Side-chain substitutions in a nanobody directed at RelE

The target is the bacterial translation repressor RelE: MIVIWTPEAEQDRADIWDYIAADNPGAAVRMDKLFSDAAAGLAAHPKMGRAGKIAGTCELIPHQSYRLVYEIDRETVWVLTLVHTARQWP

The starting binder is a nanobody of 118 residues: EVQLVESGGGLVQPGRSLTLSCAASGFDVGFAFMGWYRQAPGKQRELVAAIVNEQTEYADSVKGRFTISRDNAKNSIYLQMNSLRPEDTALYYCARYEDVYGQPSPVWGQGTQVTVSS

The two are predicted to dock like this:
Amino acid sequence: MIVIWTPEAEQDRADIWDYIAADNPGAAVRMDKLFSDAAAGLAAHPKMGRAGKIAGTCELIPHQSYRLVYEIDRETVWVLTLVHTARQWP
Amino acid sequence: EVQLVESGGGLVQPGRSLTLSCAASGFDVGFAFMGWYRQAPGKQRELVAAIVNEQTEYADSVKGRFTISRDNAKNSIYLQMNSLRPEDTALYYCARYEDVYGQPSPVWGQGTQVTVSS
Repeated sequence: MIVIWTPEAEQDRADIWDYIAADNPGAAVRMDKLFSDAAAGLAAHPKMGRAGKIAGTCELIPHQSYRLVYEIDRETVWVLTLVHTARQWP
Repeated sequence: EVQLVESGGGLVQPGRSLTLSCAASGFDVGFAFMGWYRQAPGKQRELVAAIVNEQTEYADSVKGRFTISRDNAKNSIYLQMNSLRPEDTALYYCARYEDVYGQPSPVWGQGTQVTVSS
């Protein structure tokens, strides 16, 4: 019941921050908090997400613009990537 | 200050319906990870339903009978409880999850009592 962000997911989170903050630093703060709160909720509710596009993964959509891809491995939720919903992914 | 205020509980007969409300202040429910929990006497608090954005999760014991929903204009979440059973008798809590220094930290309301009895 712990959440770990992979280095790739942390980089995605930083990239989203930089993109939003270029126009609206306050919005960047609010979105980043939304991501961290969503991950905290997954620690309590790992089954909240739907089956992901990649087998063995799950997807949470905490905001209409972003998809949080994760997997469950015993007592750990691994956040694998954070992807804009309009982007083709994988 | 974050506050959650539950309402809508009461005494009802088996098979009837109730709608619980949770009014939030201090944050926007539209982007929050929130849920309904319940605790019966002598039992541990258990999940009933949770919501974030458009995604929901339900306990197996309430699937098909209970529905969680959100009204952003009223900054509130709701629990529609249909086909109530005596085993649904409990104190029902609203909760919001927040990340505090990398640790999940739920905020709880004071609860609203639901009693299902003849």

The site combines a helical stretch of RelE, including Leu34, Asp37, Ala38 and Gly41, with the loop carrying His45 and Met48 and a strand and loop running from Glu59 to Gln64. The nanobody meets it with its three binding loops, CDR1 to CDR3, and part of its framework. Numbering is sequential along each chain and follows no antibody scheme.

The structures are models, and every verdict on whether binding strengthens, weakens or holds steady comes from computation, not measurement. Each trial makes substitutions in the nanobody and is compared with the running best, initially the starting design.

Trial 1. In CDR3, Asp99 hydrogen-bonds through its backbone to RelE Lys33 and Asp37 and rests against RelE Ser36. What happens with histidine in place of Asp99?

Result. The substitution is predicted to be severely damaging. No reliable bound arrangement emerges, so there are no new contacts to inspect. Although the hydrogen bonds belong to the backbone, the short aspartate side chain may help the loop present them in a way histidine cannot.

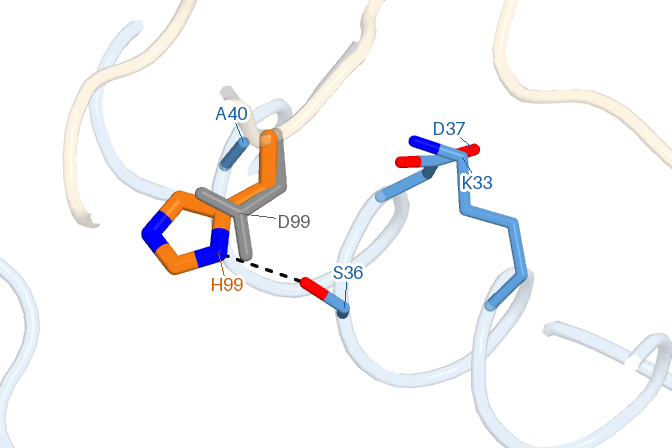
Histidine in place of Asp99 near RelE Lys33, Ser36 and Asp37, with the old side chain gray, the new one orange and the target's residues blue. Here and below, any dashes link polar atoms that lie close in one sampled model; the description keeps to bonds found in a majority of the models.

Trial 2. In CDR2, Val52 lies against RelE Met48, Leu60 and Pro62, and Glu57 also meets that methionine. What follows from leucine in place of Val52 and aspartate in place of Glu57?

Result. The pair is predicted to be advantageous and enters the running best. Leu52 contacts RelE Ala38, Leu60 and Pro62, Asp57 stays against RelE Met48, and the binder's Asp99 gains contact with RelE Ala40. The longer leucine plausibly fills this nonpolar patch better, though the trial does not separate the two substitutions.

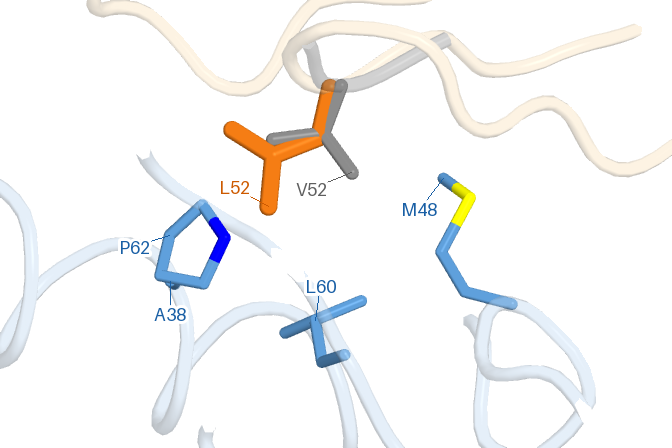
Leucine in place of Val52, with RelE Ala38, Met48, Leu60 and Pro62.

Trial 3. Phe31 in CDR1 sits against RelE Leu34 and His63. Tyr97 in CDR3 touches RelE Ala44 and His45 and hydrogen-bonds to the latter. How does the design fare with leucine in place of Phe31 and threonine in place of Tyr97?

Result. Heavy damage to binding is predicted, and the variant cannot be placed on RelE with confidence. Smaller side chains probably fail to cover the surfaces the rings occupy, and threonine's hydroxyl has much less reach than tyrosine's. Either loss could be responsible.

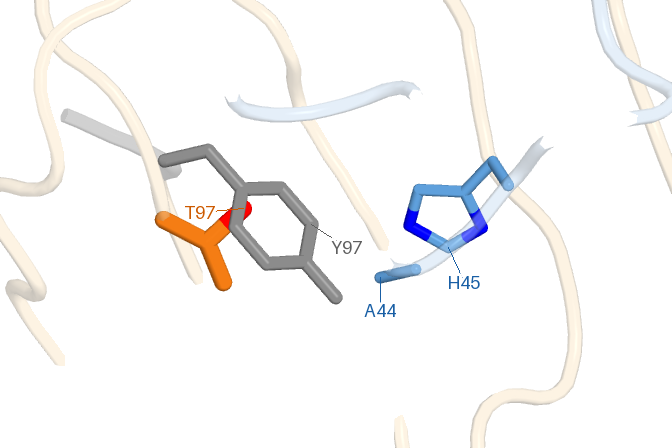
Threonine in place of Tyr97, overlaid on the earlier design's pose beside RelE Ala44 and His45.

Trial 4. Ile51 in CDR2 only grazes RelE Met48. What is the effect of phenylalanine in place of Ile51?

Result. This is predicted to be damaging. Phe51 has the same marginal contact with RelE Met48, so the contacts do not explain the loss. The ring may fit poorly within the nanobody itself.

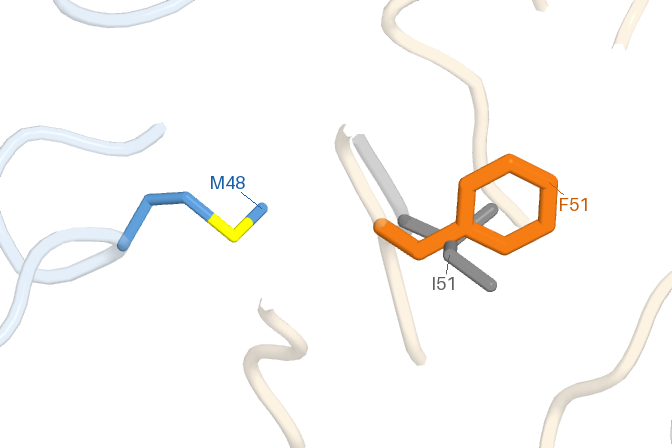
Phenylalanine in place of Ile51, with RelE Met48.

Trial 5. In CDR3 of the running best, Glu98 brushes RelE Lys33 and Asp37, while Pro106 has no consistent contact with the target. What comes of methionine in place of Glu98 and isoleucine in place of Pro106?

Result. Together they are predicted to be advantageous, and both are carried forward. Met98 lightly touches RelE Asp37 and Ala40, and Ile106 finds no steady partner. Elsewhere the binder's Ala50 gains contact with RelE Met48, and its Asp99 loses RelE Ala40. Removing a negative charge near the target's Asp37 may ease repulsion, or replacing proline may let the loop settle differently.

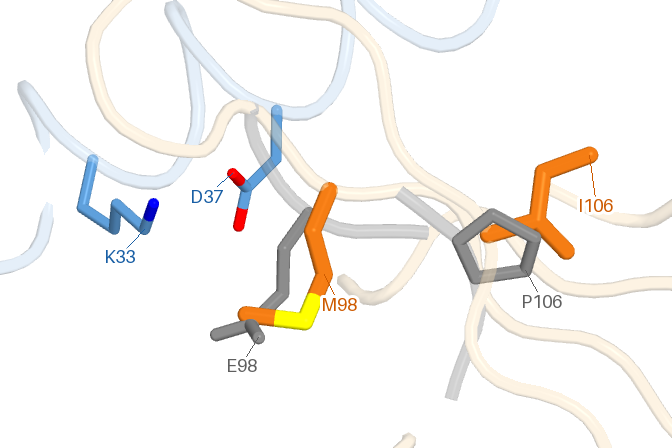
Methionine in place of Glu98 and isoleucine in place of Pro106, with RelE Lys33 and Asp37.

Trial 6. Leu52 now rests on RelE Leu60 and Pro62. Asp99 retains its backbone hydrogen bonds to RelE Lys33 and Asp37 and its contact with RelE Ser36. What about arginine in place of Leu52 and asparagine in place of Asp99?

Result. The combination is predicted to be severely damaging and yields no dependable model of the complex. A charge in the nonpolar patch is one likely cause and a disturbed CDR3 is another, but this trial cannot distinguish them.

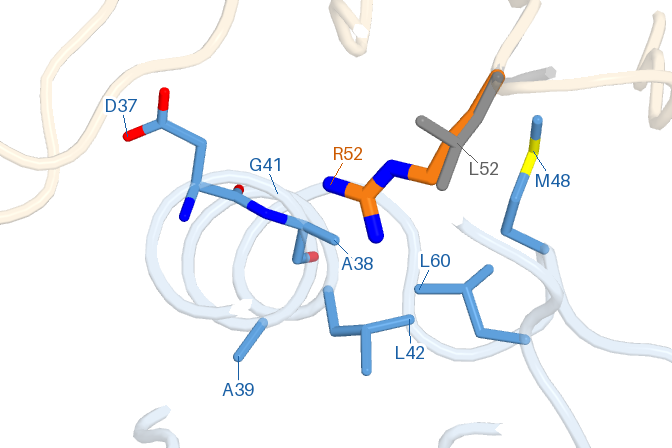
Arginine in place of Leu52, overlaid on the earlier design's pose near RelE Ala38, Leu42, Met48 and Leu60.

Trial 7. What does arginine in place of Leu52 do alone, at that same contact with RelE Leu60 and Pro62?

Result. It too is predicted to be severely damaging, again without a reliable bound arrangement. Arginine is therefore enough to cause such a loss, probably because its long, charged side chain is costly to bury among nonpolar groups. The effect of asparagine at binder position 99 remains unknown.

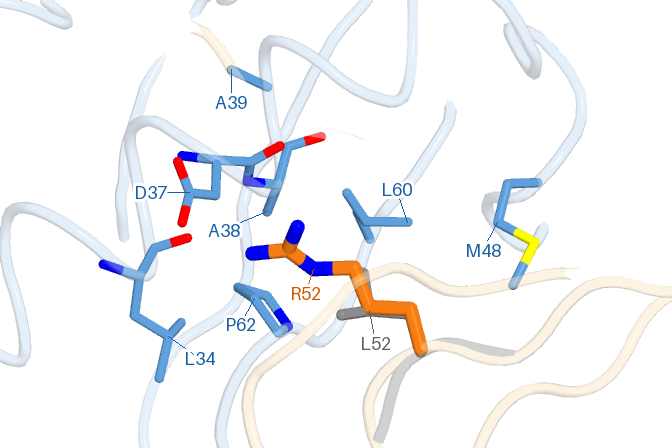
Arginine in place of Leu52, overlaid on the earlier design's pose near RelE Ala38, Met48, Leu60 and Pro62.

Trial 8. Arg96 in CDR3 forms a salt bridge with RelE Asp37. How does lysine in place of Arg96 compare?

Result. Lysine is predicted to be tolerated, with little change, and the running best keeps arginine. Lys96 makes the same salt bridge, suggesting that a positive charge within reach matters more than the shape of the group carrying it.

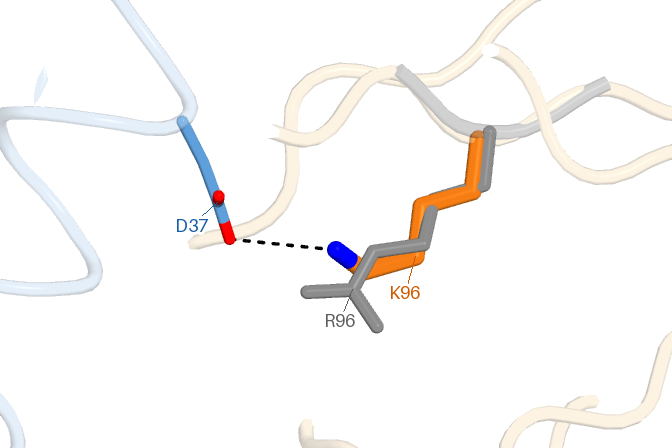
Lysine in place of Arg96, with RelE Asp37.

Trial 9. Asp57 makes only glancing contact with RelE Met48 in the running best. What happens with glutamate in place of Asp57, restoring the original residue?

Result. The reversal is predicted to be neutral, so Asp57 stays. Glu57 reaches RelE His45 and forms a hydrogen bond, which may merely replace bonds to water. This indifference points to Leu52 as the likelier source of the gain in trial 2.

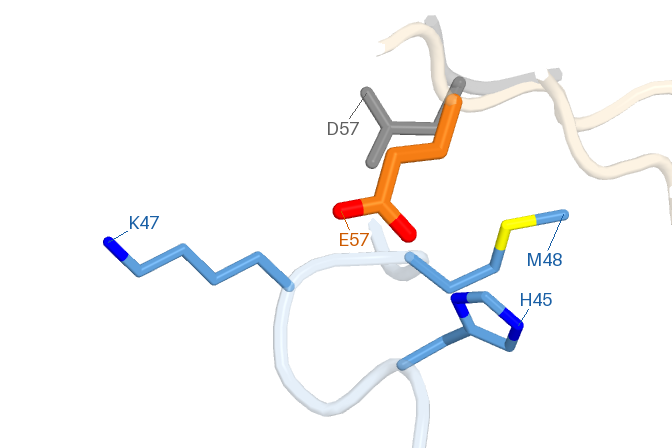
Glutamate in place of Asp57, with RelE His45, Lys47 and Met48.

Trial 10. Phe33 in CDR1 lies across RelE Ala38, Gly41, His45 and Met48, while Thr56 in CDR2 skims that methionine. What follows from isoleucine in place of Phe33 and arginine in place of Thr56?

Result. These substitutions are predicted to be damaging. Ile33 touches RelE Asp37 and Met48 but gives up the ring's other partners, and Arg56 remains peripheral. The binder's Asp57 settles against RelE Met48, while its Pro104 loses RelE Ala40. A branched side chain probably covers the small helix residues less well than a flat ring, although the arginine may contribute.

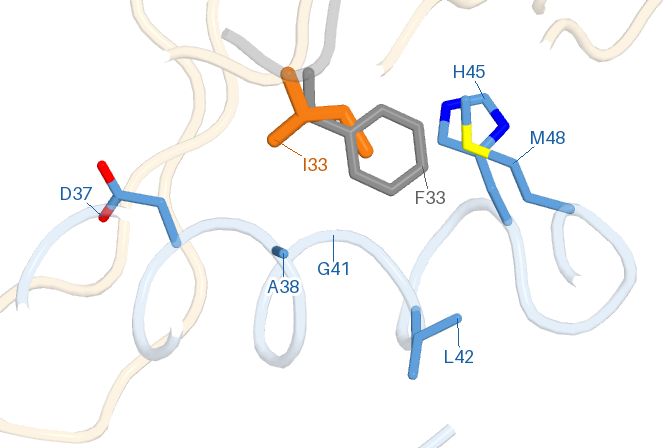
Isoleucine in place of Phe33, with RelE Asp37, Ala38, Gly41, His45 and Met48.

Trial 11. Phe31 contacts RelE Leu34 and His63, and Phe33 covers RelE Ala38, Gly41, His45 and Met48. What is the effect of tyrosine in place of Phe31 and tryptophan in place of Phe33?

Result. The prediction is that the pair is damaging. Tyr31 keeps the same neighbors, Trp33 extends its contacts to RelE Leu42 and Leu60, and the binder's Ala50 loses RelE His45. Touching more residues need not mean fitting better: tryptophan may crowd the interface, though this pair alone cannot assign the loss.

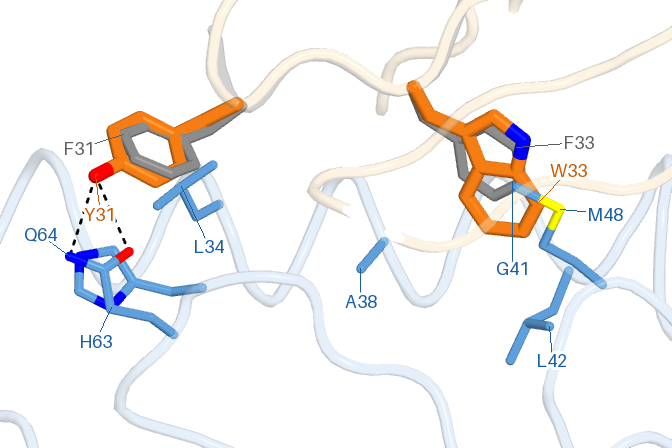
Tyrosine in place of Phe31 and tryptophan in place of Phe33, with RelE Leu34, Ala38, Leu42, Met48 and His63.

Trial 12. Asn53 in CDR2 hydrogen-bonds to the backbone of RelE Ile61 and touches RelE Pro62. Ser105 in CDR3 has no lasting target contact. What comes of glycine in place of Asn53 and threonine in place of Ser105?

Result. The pair is predicted to be tolerated, and the running best is unchanged. Neither new residue steadily engages RelE, so the asparagine's hydrogen bond appears dispensable here. Glycine may compensate by easing the loop's turn, but the contacts do not show why the loss costs so little.

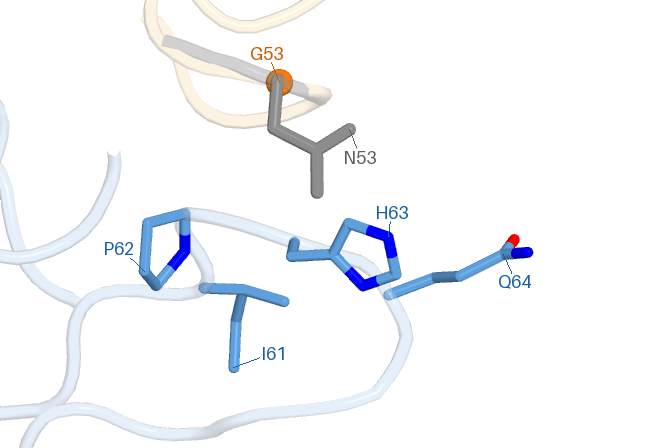
Glycine in place of Asn53, with RelE Ile61, Pro62, His63 and Gln64.

Trial 13. Asn53 still meets RelE Ile61 and Pro62, and Asp57 grazes RelE Met48. How does the design respond to proline in place of Asn53 and glutamate in place of Asp57?

Result. This combination is predicted to be highly damaging. Pro53 touches RelE Leu34 and Pro62 without the hydrogen bond, and Glu57 lies against RelE Met48. The binder's Glu54 gains RelE His63 and Gln64, while its Ala50 and Tyr97 lose RelE His45 and Ala44, respectively. Since Glu57 alone and the Gly53 variant are both tolerated, the likely cause is proline's constrained backbone reshaping CDR2.

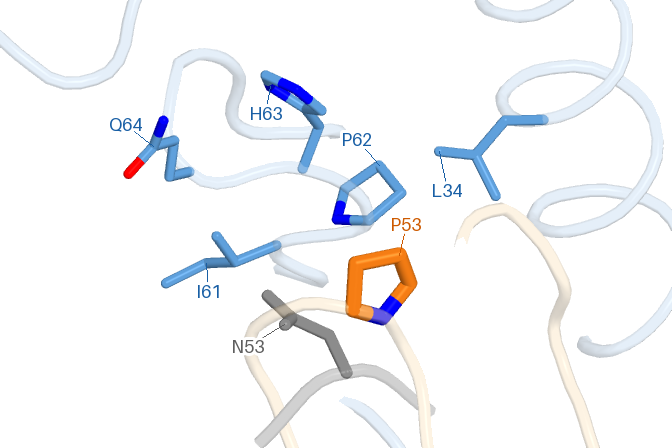
Proline in place of Asn53, with RelE Leu34, Ile61, Pro62 and His63.

Trial 14. Phe33 spans RelE Ala38, Gly41, His45 and Met48. Tyr97 meets RelE Gly41, Ala44 and His45, hydrogen-bonding to the histidine. What happens with tyrosine in place of Phe33 and phenylalanine in place of Tyr97?

Result. Exchanging the rings is predicted to be damaging. Both lose RelE His45 while keeping their other partners, and the binder's Ala50 loses it too, although its Asp57 gains that contact. The histidine seems to suit the original placement of the hydroxyl, but either substitution could be at fault.

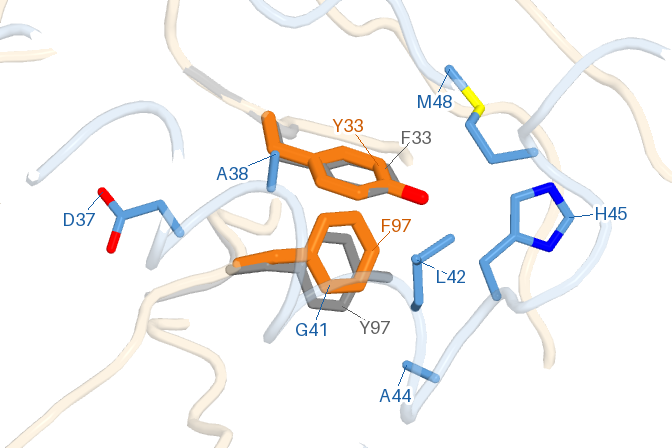
Tyrosine in place of Phe33 and phenylalanine in place of Tyr97, with RelE Ala38, Gly41, Ala44, His45 and Met48.

Trial 15. Phe31 lies against RelE Leu34 and His63. What does tyrosine in place of Phe31 do alone?

Result. Tyrosine is predicted to be advantageous and joins the running best. It preserves both contacts and adds a hydrogen bond to RelE His63, a plausible source of the gain. The binder's Asn53 also meets that histidine, while its Tyr97 loses RelE Ala44. The loss in trial 11 can now be traced to adding Trp33.

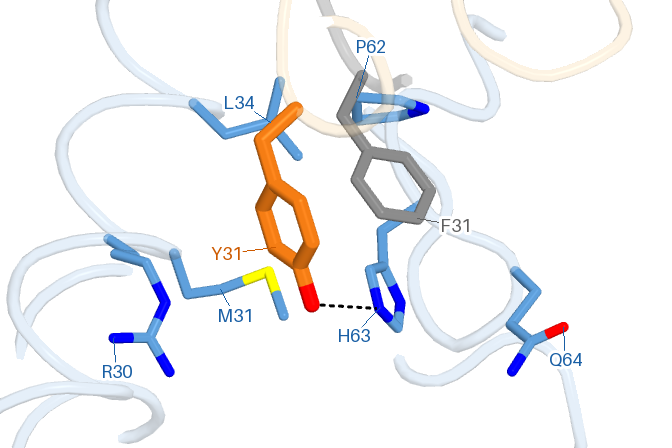
Tyrosine in place of Phe31, with RelE Arg30, Leu34, Pro62 and His63.

Trial 16. Ala50 in CDR2 nestles against RelE His45 and Met48, and Pro104 in CDR3 against RelE Ala40 and Ala43. What follows from threonine in place of Ala50 and tyrosine in place of Pro104?

Result. The pair is predicted to be severely damaging and is not kept. Thr50 retains only RelE Met48, while Tyr104 adds RelE Val3 and Ala39 to proline's partners. The binder's Tyr37 gains a hydrogen bond to RelE His45 and its Tyr97 regains RelE Ala44, but its Phe33 loses the histidine and its Asp99 loses a hydrogen bond to RelE Ser36. Crowding near the histidine, or the loss of proline's rigidity, may outweigh the added contacts.

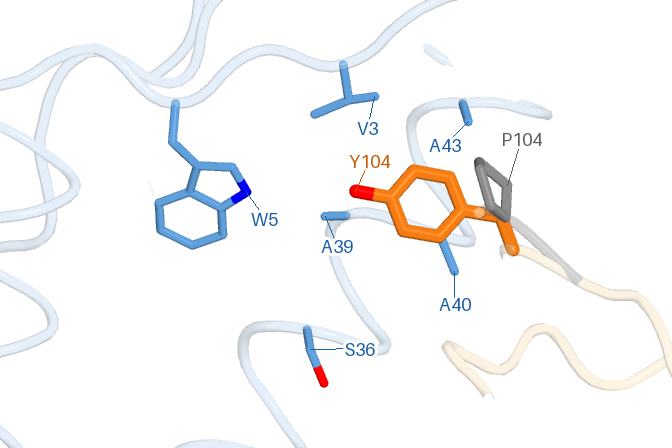
Tyrosine in place of Pro104, with RelE Val3, Ala39, Ala40 and Ala43.

The overall best is the design from trial 15, which carries Tyr31, Leu52, Asp57, Met98 and Ile106. It is predicted to bind far better than the starting design, and its interface is modelled with confidence.

Its sequence is: EVQLVESGGGLVQPGRSLTLSCAASGFDVGYAFMGWYRQAPGKQRELVAAILNEQTDYADSVKGRFTISRDNAKNSIYLQMNSLRPEDTALYYCARYMDVYGQPSIVWGQGTQVTVSS

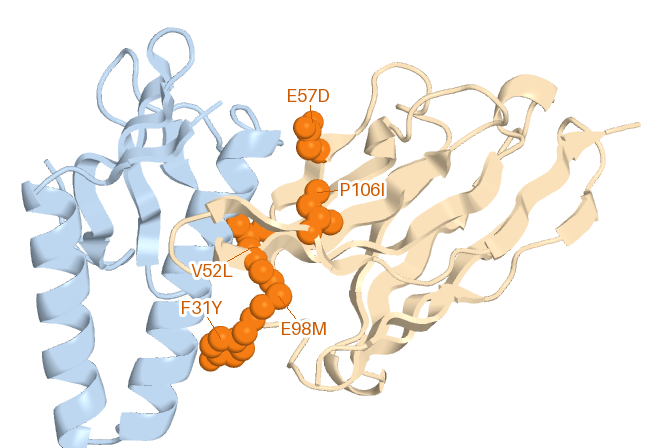
The whole final complex, with RelE pale blue, the nanobody pale orange and the side chains that differ from the start as orange spheres.

Against RelE, the predictions favor closely fitted aromatic and nonpolar side chains supported by polar contacts. On the binder, that means tyrosine at 31 to reach RelE His63, phenylalanine at 33 and tyrosine at 97 around RelE Gly41 and His45, and leucine at 52 against RelE Leu60 and Pro62. Either arginine or lysine at 96 can pair with RelE Asp37. The predictions also favor keeping the binder's Asp99 and, on evidence from paired substitutions only, its Ala50, Pro104, Met98 and Ile106. Its Gln55 hydrogen-bonds to the backbone of RelE Glu59 and Ile61 but is untested, while position 57 accepts either acidic residue and position 53 appears to accept glycine.

The predictions disfavor arginine at binder position 52, histidine at 99, phenylalanine at 51, tryptophan at 33 and proline at 53, as well as combinations that remove the aromatic rings at 31, 33 or 97. Extra bulk that reaches more of RelE is not enough to improve predicted binding, and several of the poorer variants loosen the fit around RelE His45.